# Shaping a nanobody against a copper-binding helix bundle

The target is a bacterial four-helix bundle copper-binding protein.

Target sequence: MENTVECIEACVECAQACTACADACLSDDAVAELTKCIRANADCADVCDTARVLSRHTGYDANLTRSVLEACAQACKSCGDECDRHGGMHDHCRICAEACRRCEQACRDLISSLG

Starting nanobody, numbered sequentially along the chain: EVQLVESGGGLVQPGGSLRLSCAASGRTFSERNMAWYRQAPGKGRELVAGIYPSGSTKYADSVKGRFTISRDNAKNTLYLQMNSLRPEDTAVYYCVASRLSDGETYSYDDKGGAYWGQGTLVTVSS

Folding the sequences together gives this model.
Amino acid sequence: MENTVECIEACVECAQACTACADACLSDDAVAELTKCIRANADCADVCDTARVLSRHTGYDANLTRSVLEACAQACKSCGDECDRHGGMHDHCRICAEACRRCEQACRDLISSLG
Amino acid sequence: EVQLVESGGGLVQPGGSLRLSCAASGRTFSERNMAWYRQAPGKGRELVAGIYPSGSTKYADSVKGRFTISRDNAKNTLYLQMNSLRPEDTAVYYCVASRLSDGETYSYDDKGGAYWGQGTLVTVSS
């Protein structure tokens, strides 16, 4: 219950942060150096939204929920890793990486609790 | 895991020049985005210049045309050539190395998700 709520909140925050980061990257003079970051942010935002949808299921499907959460954890890891490459030069990437790390952990914690 | 040691700071008159150096540890220097930040007394830290592994560079508007960032991957060294120095360039200058995407422990309590040196003081005064 608490892990589920925490994960939903983290996914919402992460999707918003990733969307904002991709937009900021597109407007940056160094956009050519940020193309991979833009793609990773877009993917992570999309996947985080799908994890929220599954949390609304009455009598949820545990196998489906685990599969979606594993995808979300991976997307958050990949996005966080890419954003970390740019955090020293781009504040929006640092902020996004922080949200991605929180979301990745929340997803992995929820996966562990599904036992 | 990445240690950064800055050198080359000092007292210089307006219009003068200095070259800062940053020695980095480890075998991953060539893969990292590298940057110089500065912090003037009573001010926040600001990005001065950055350089990507590709060699592309980025400068704060306040230093464009006066400062040049460069890197020597063979020596694991980052440089900042500072010309036409002004009193407002007075600050502690920090070398900053980005994290890499794999194999590194990360903490989001540190400064911008990056590795920072201890800084070197540059004073521009008559």

Every structure and effect on binding here is a computer prediction, not a measurement.

## CDR2 and CDR3

Candidate 1 swaps the binder's Tyr52 to Lys, Ser101 to Arg, Gly112 to Gln and Ala114 to His. Following these swaps, predicted binding is greatly reduced, and the starting design remains the incumbent, our best so far.

In CDR2, Tyr52 rests against the target's Ala30, Glu33 and Met89 and hydrogen-bonds to its His90. Lysine may be a poor substitute for that broad ring, but the candidate cannot be placed reliably, and the CDR3 swaps could also be responsible.

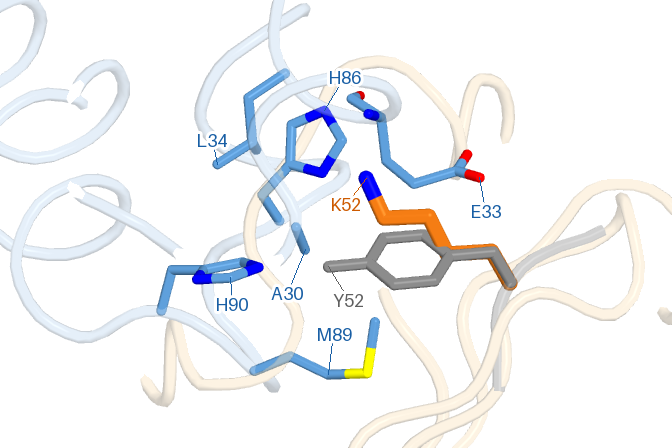
Tyr52 to Lys, overlaid on the earlier pose near target Ala30, Glu33, Met89 and His90, with the old side chain gray, the new orange and target residues blue. The close-ups each come from a single predicted structure, whose polar contacts are dashed; the text counts only contacts that most of the models share.

Let's talk about candidate 2: Ser98 to Met, Ser101 to Gly and Asp110 to Glu. It helps predicted binding and becomes the incumbent.

Ser98 hydrogen-bonds to the backbone of target Arg85, whereas the longer, nonpolar methionine lies against target Gly88. Gly101 gives up most of serine's contact with target Asp81 and Arg85. Meanwhile, binder Arg99 gains a salt bridge to target Asp84, and the binder's Leu100 backbone bonds to target Arg85. Glycine may let the loop settle differently, though no swap is tested alone.

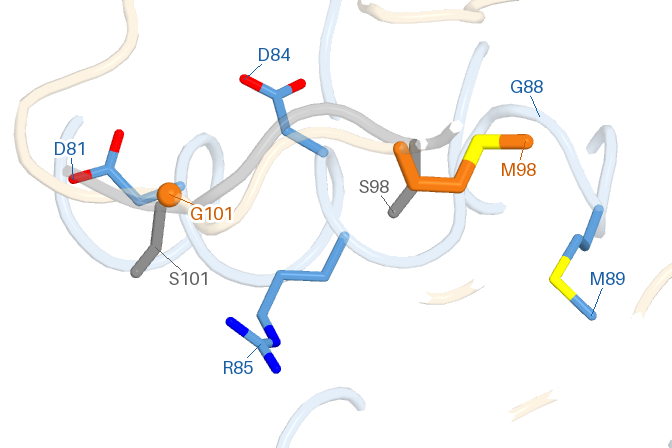
Ser98 to Met and Ser101 to Gly beside target Asp81, Asp84, Arg85 and Gly88.

Candidate 3 brings Pro53 to Ser, Asp102 to Ser, Tyr108 to Arg and Lys111 to Tyr. For predicted binding, the set is beneficial, and all four swaps carry forward.

Binder Asp102 forms a salt bridge with target Lys77 but sits near the target's negative Asp81. Neutral serine hydrogen-bonds to Lys77 and, through its backbone, to Asp81, plausibly relieving repulsion. Binder positions 53 and 108 make no lasting contact here, and Tyr111 only grazes the target.

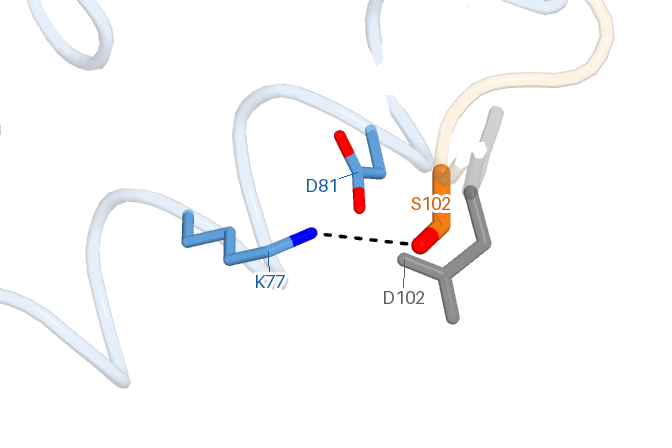
Asp102 to Ser with target Lys77 and Asp81.

In candidate 4, swapping Gly101 to Ala, Ser102 to Gly and Asp109 to Glu makes modelled binding weaker, so the incumbent stays.

Alanine adds packing against target Asp81 and Arg85, but Gly102 has no hydroxyl to offer target Lys77. The binder also loses backbone hydrogen bonds from Leu100 and Glu110, while position 109 stays out of contact. Added packing apparently fails to repay the lost polar contacts.

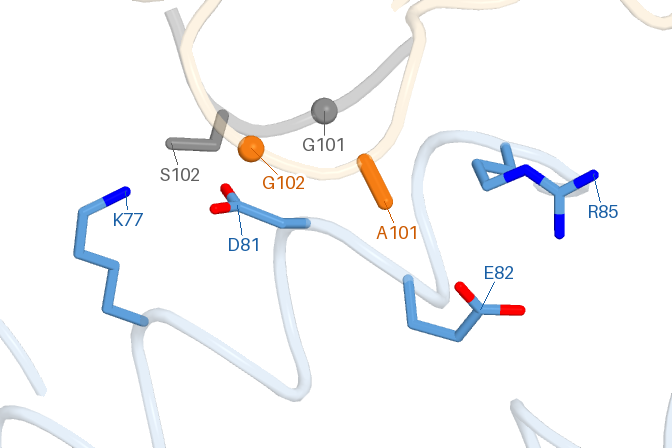
Gly101 to Ala and Ser102 to Gly near target Lys77, Asp81 and Arg85.

Candidate 5 carries Leu100 to Tyr and Glu110 to Gln. In comparison to the incumbent, it shows essentially no change in predicted affinity and is not kept.

Both positions retain their hydrogen bonds, to target Arg85 and Arg94 respectively. These use the binder's backbone, which may explain why different side chains are tolerated.

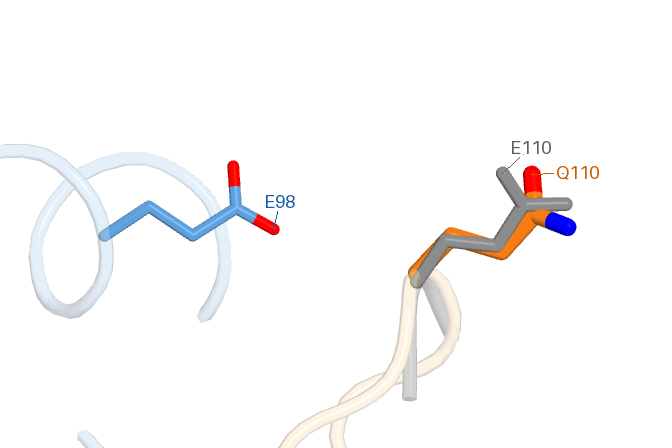
Glu110 to Gln beside target Glu98.

## Binder position 52 and the target's Glu33 and Met89

Candidate 6 sets Tyr52 to Glu and Ser102 to Asp against the incumbent. The computed verdict: worse, and neither is retained.

Glu52 preserves the hydrogen bond to target His90 and some packing, but puts a negative charge beside target Glu33. Asp102 regains its salt bridge to target Lys77 along with its uneasy proximity to target Asp81. Repulsion at either site could account for the decline.

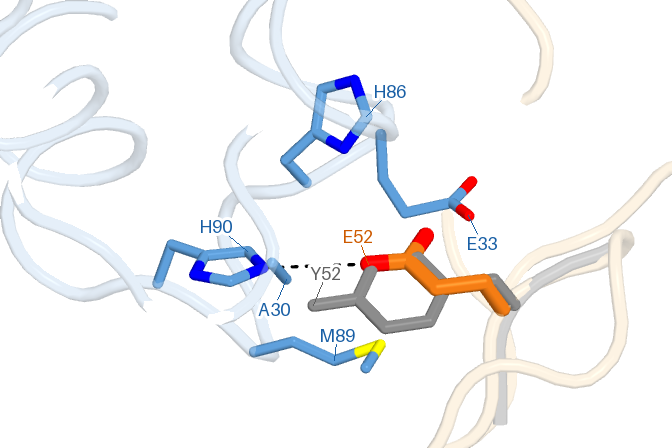
Tyr52 to Glu among target Ala30, Glu33, Met89 and His90.

Candidate 7 swaps Tyr52 to Asn and Arg99 to Tyr. Following this pair, predicted binding is sharply reduced, and the incumbent holds.

The swaps remove both the ring that covers target Met89 and the charge that pairs with target Asp84. No dependable binding geometry emerges, so the replacements' contacts are unknown.

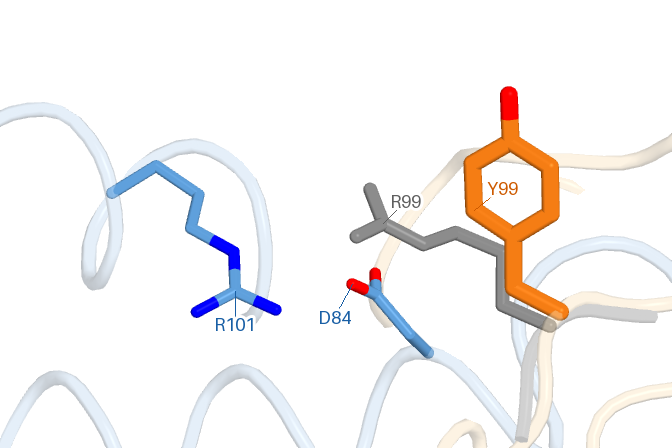
Arg99 to Tyr, overlaid on the earlier pose, with target Asp84 and Arg101.

Consider candidate 8: Tyr52 to Thr, Ser102 to Tyr and Tyr111 to His. It badly hurts predicted binding and is dropped.

Threonine hydrogen-bonds to target Glu33 and still meets Met89, but this shorter side chain misses the target's Ala30 and His90. Tyr102 loses the bonds to target Lys77 and Asp81, while His111 only brushes target Arg94. Weakening two patches together may explain the size of the loss.

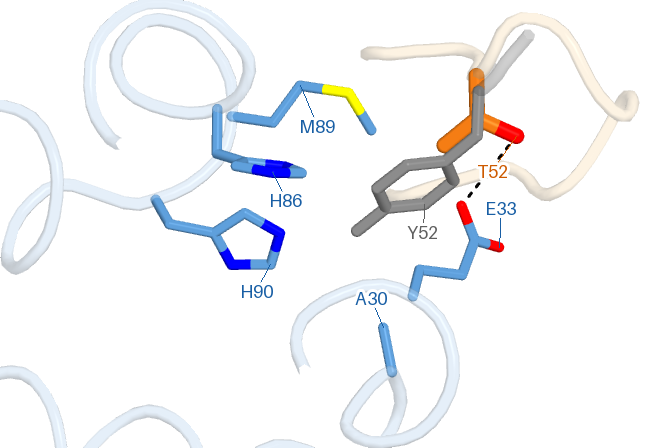
Tyr52 to Thr near target Ala30, Glu33, Met89 and His90.

Candidate 9 combines Tyr52 to Leu, Met98 to Trp and Arg99 to His. For modelled binding, this is strongly detrimental, leaving the incumbent in place.

Leucine retains packing with target Glu33 and Met89 but cannot hydrogen-bond to His90. Trp98 adds contact with target Met89, while His99 trades the salt bridge to target Asp84 for contacts with the target's Asp81 and Arg85. Binder positions 100 and 102 lose backbone bonds. Hydrophobic contact alone seems insufficient here.

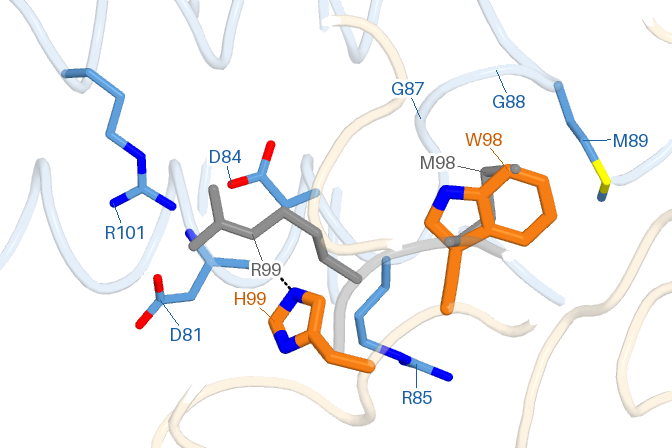
Met98 to Trp and Arg99 to His with target Asp81, Asp84, Arg85, Gly88 and Met89.

In candidate 10, swapping Tyr52 to Asn, Arg99 to Gln, Tyr106 to Gly and Tyr111 to Phe makes predicted binding much weaker. None is adopted.

Besides the Tyr52 ring and Arg99 charge, the binder surrenders the Tyr106 side chain that leans on target Arg101. Its placement is too uncertain to tell which loss matters.

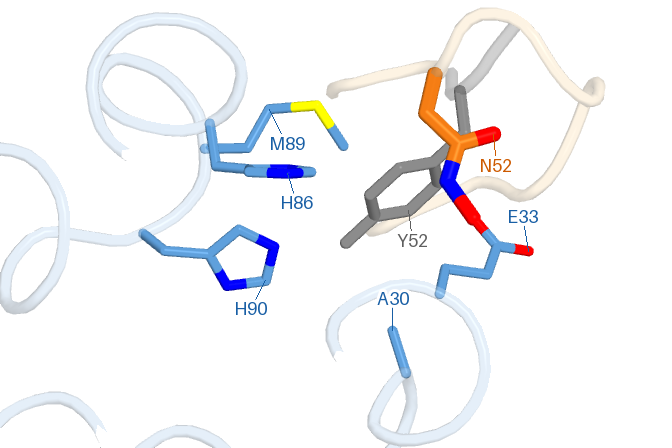
Tyr52 to Asn with target Ala30, Glu33, Met89 and His90.

## CDR3 along the target's helices and connecting loop

Candidate 11 carries Gly101 to Ser and Ser102 to Tyr. Compared with the incumbent, it shows a loss of predicted affinity and is set aside.

Tyr102 keeps its backbone bond to target Asp81 and reaches target Arg101, but loses the bond to target Lys77. Ser101 hardly meets the surface. As in candidate 4, new packing does not appear to compensate for lost hydrogen bonding.

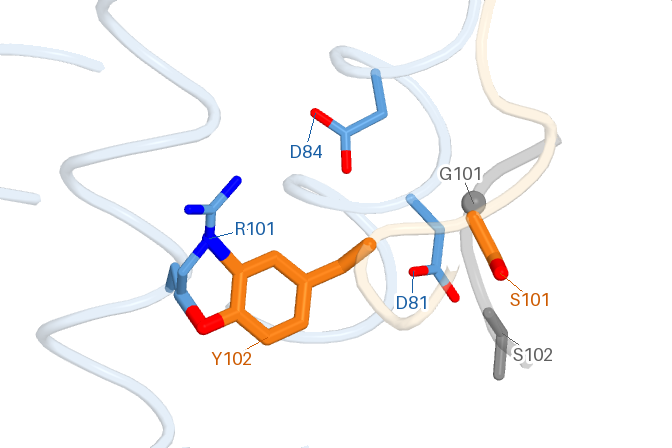
Ser102 to Tyr and Gly101 to Ser near target Asp81, Asp84 and Arg101, with the old binder overlaid on the new pose.

Candidate 12 swaps Glu31 to Asp, Gly101 to Ser and Gly112 to Ala. Following these swaps, computed binding falls steeply, and the incumbent stays.

Binder Glu31 and Gly101 touch the target only lightly, but Gly112 shares a backbone-to-backbone hydrogen bond with target Gly88. Even a methyl group might disturb so close an approach, although without a reliable structure this is conjecture.

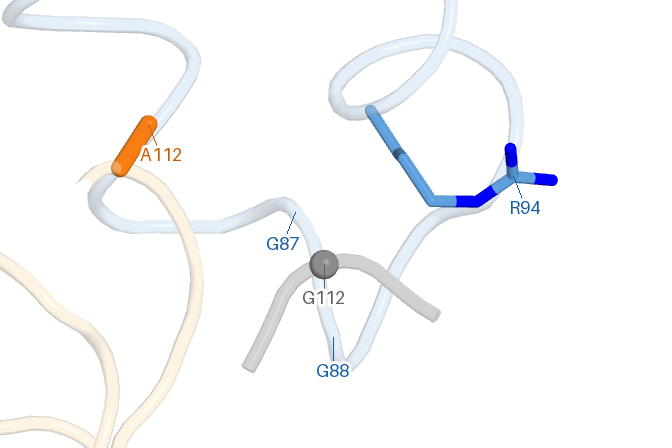
Gly112 to Ala, overlaid on the earlier pose, beside target Gly87, Gly88 and Arg94.

Let's turn to candidate 13: Arg99 to His and Glu110 to Tyr. It leaves predicted binding about the same and is not carried forward.

His99 still lies against target Asp84 without the salt bridge, while binder Tyr106 and Tyr110 now hydrogen-bond to that carboxylate. These new partners may offset the losses, which include the binder's backbone bonds from positions 100, 102 and 110.

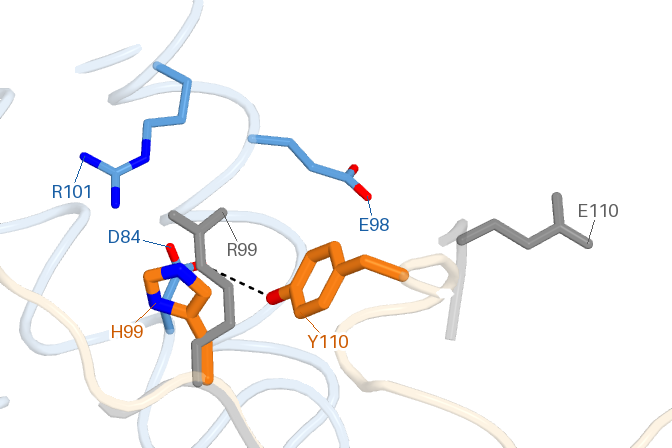
Arg99 to His and Glu110 to Tyr with target Asp84, Glu98 and Arg101.

Candidate 14 brings Ile51 to Trp, Ser54 to His, Ser102 to Lys and Glu110 to Met. For predicted binding, the combination is highly detrimental, and it is discarded.

His54 loses the hydrogen bond to target Glu33, Lys102 those to target Lys77 and Asp81, and Met110 the backbone bond to target Arg94. Trp51 adds no appreciable contact. The accumulated polar losses are a likely cause.

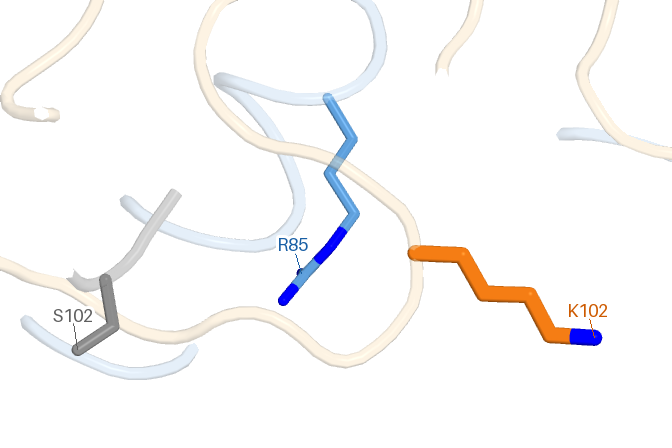
Ser102 to Lys near target Arg85, with the old binder overlaid on the new pose.

Candidate 15 swaps Thr28 to Gly and Arg99 to Ser. For predicted binding, the pair is beneficial, giving a new incumbent.

Position 28, in CDR1, has no stable target contact before or after. Ser99 still touches target Asp84, but binder Arg108 now supplies the salt bridge and Tyr106 adds a hydrogen bond. The smaller serine may make room for them. Relief of repulsion is a less convincing explanation, since Arg108, like Arg99 before it, lies near the target's positive Arg101. The binder's Leu100 backbone bond disappears, so it seems dispensable.

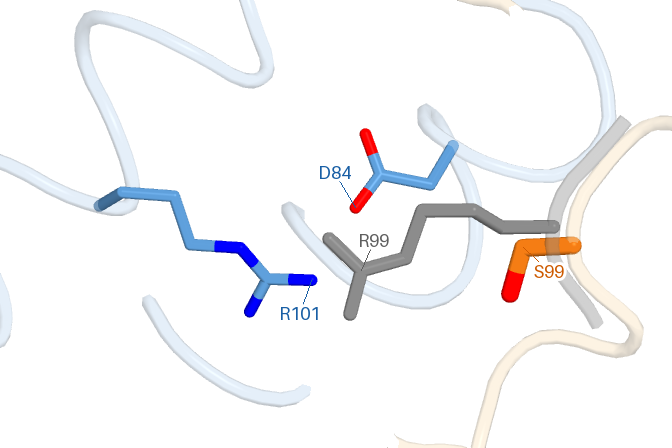
Arg99 to Ser beside target Asp84 and Arg101.

## The whole interface

Candidate 15 is the best overall, predicted to bind far better than the start, with moderate confidence in its modelled interface. It carries Thr28 to Gly, Pro53 to Ser, Ser98 to Met, Arg99 to Ser, Ser101 to Gly, Asp102 to Ser, Tyr108 to Arg, Asp110 to Glu and Lys111 to Tyr.

Final sequence: EVQLVESGGGLVQPGGSLRLSCAASGRGFSERNMAWYRQAPGKGRELVAGIYSSGSTKYADSVKGRFTISRDNAKNTLYLQMNSLRPEDTAVYYCVAMSLGSGETYSRDEYGGAYWGQGTLVTVSS

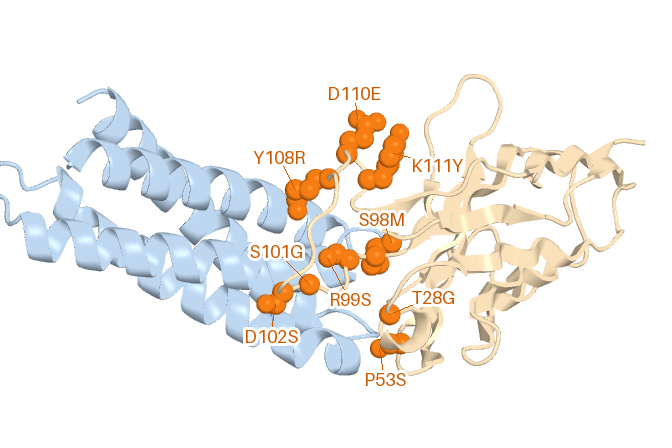
The final complex, with the target pale blue, the binder pale orange and side chains that differ from the start as orange spheres.

In CDR2, the predictions favor tyrosine at 52, combining broad packing with a hydrogen bond to target His90. Every candidate replacing it fares worse, though always alongside other swaps. Small hydroxyl side chains at 54 and 56 suit target Glu33. The binder's Asn33, Tyr37 and Lys58, never varied, hydrogen-bond along the target's stretch from Arg85 to Met89.

In CDR3, the predictions favor methionine at 98 against target Arg85 and Gly88, small residues at 99, 101 and 102, and Tyr106 and Arg108 as partners for target Asp84. They also favor keeping Gly112 against the target's loop, while position 110 tolerates some variety. They disfavor acidic side chains facing target Glu33 or Asp81, and bulky replacements that sacrifice the hydrogen bonds of binder Ser54 or Ser102.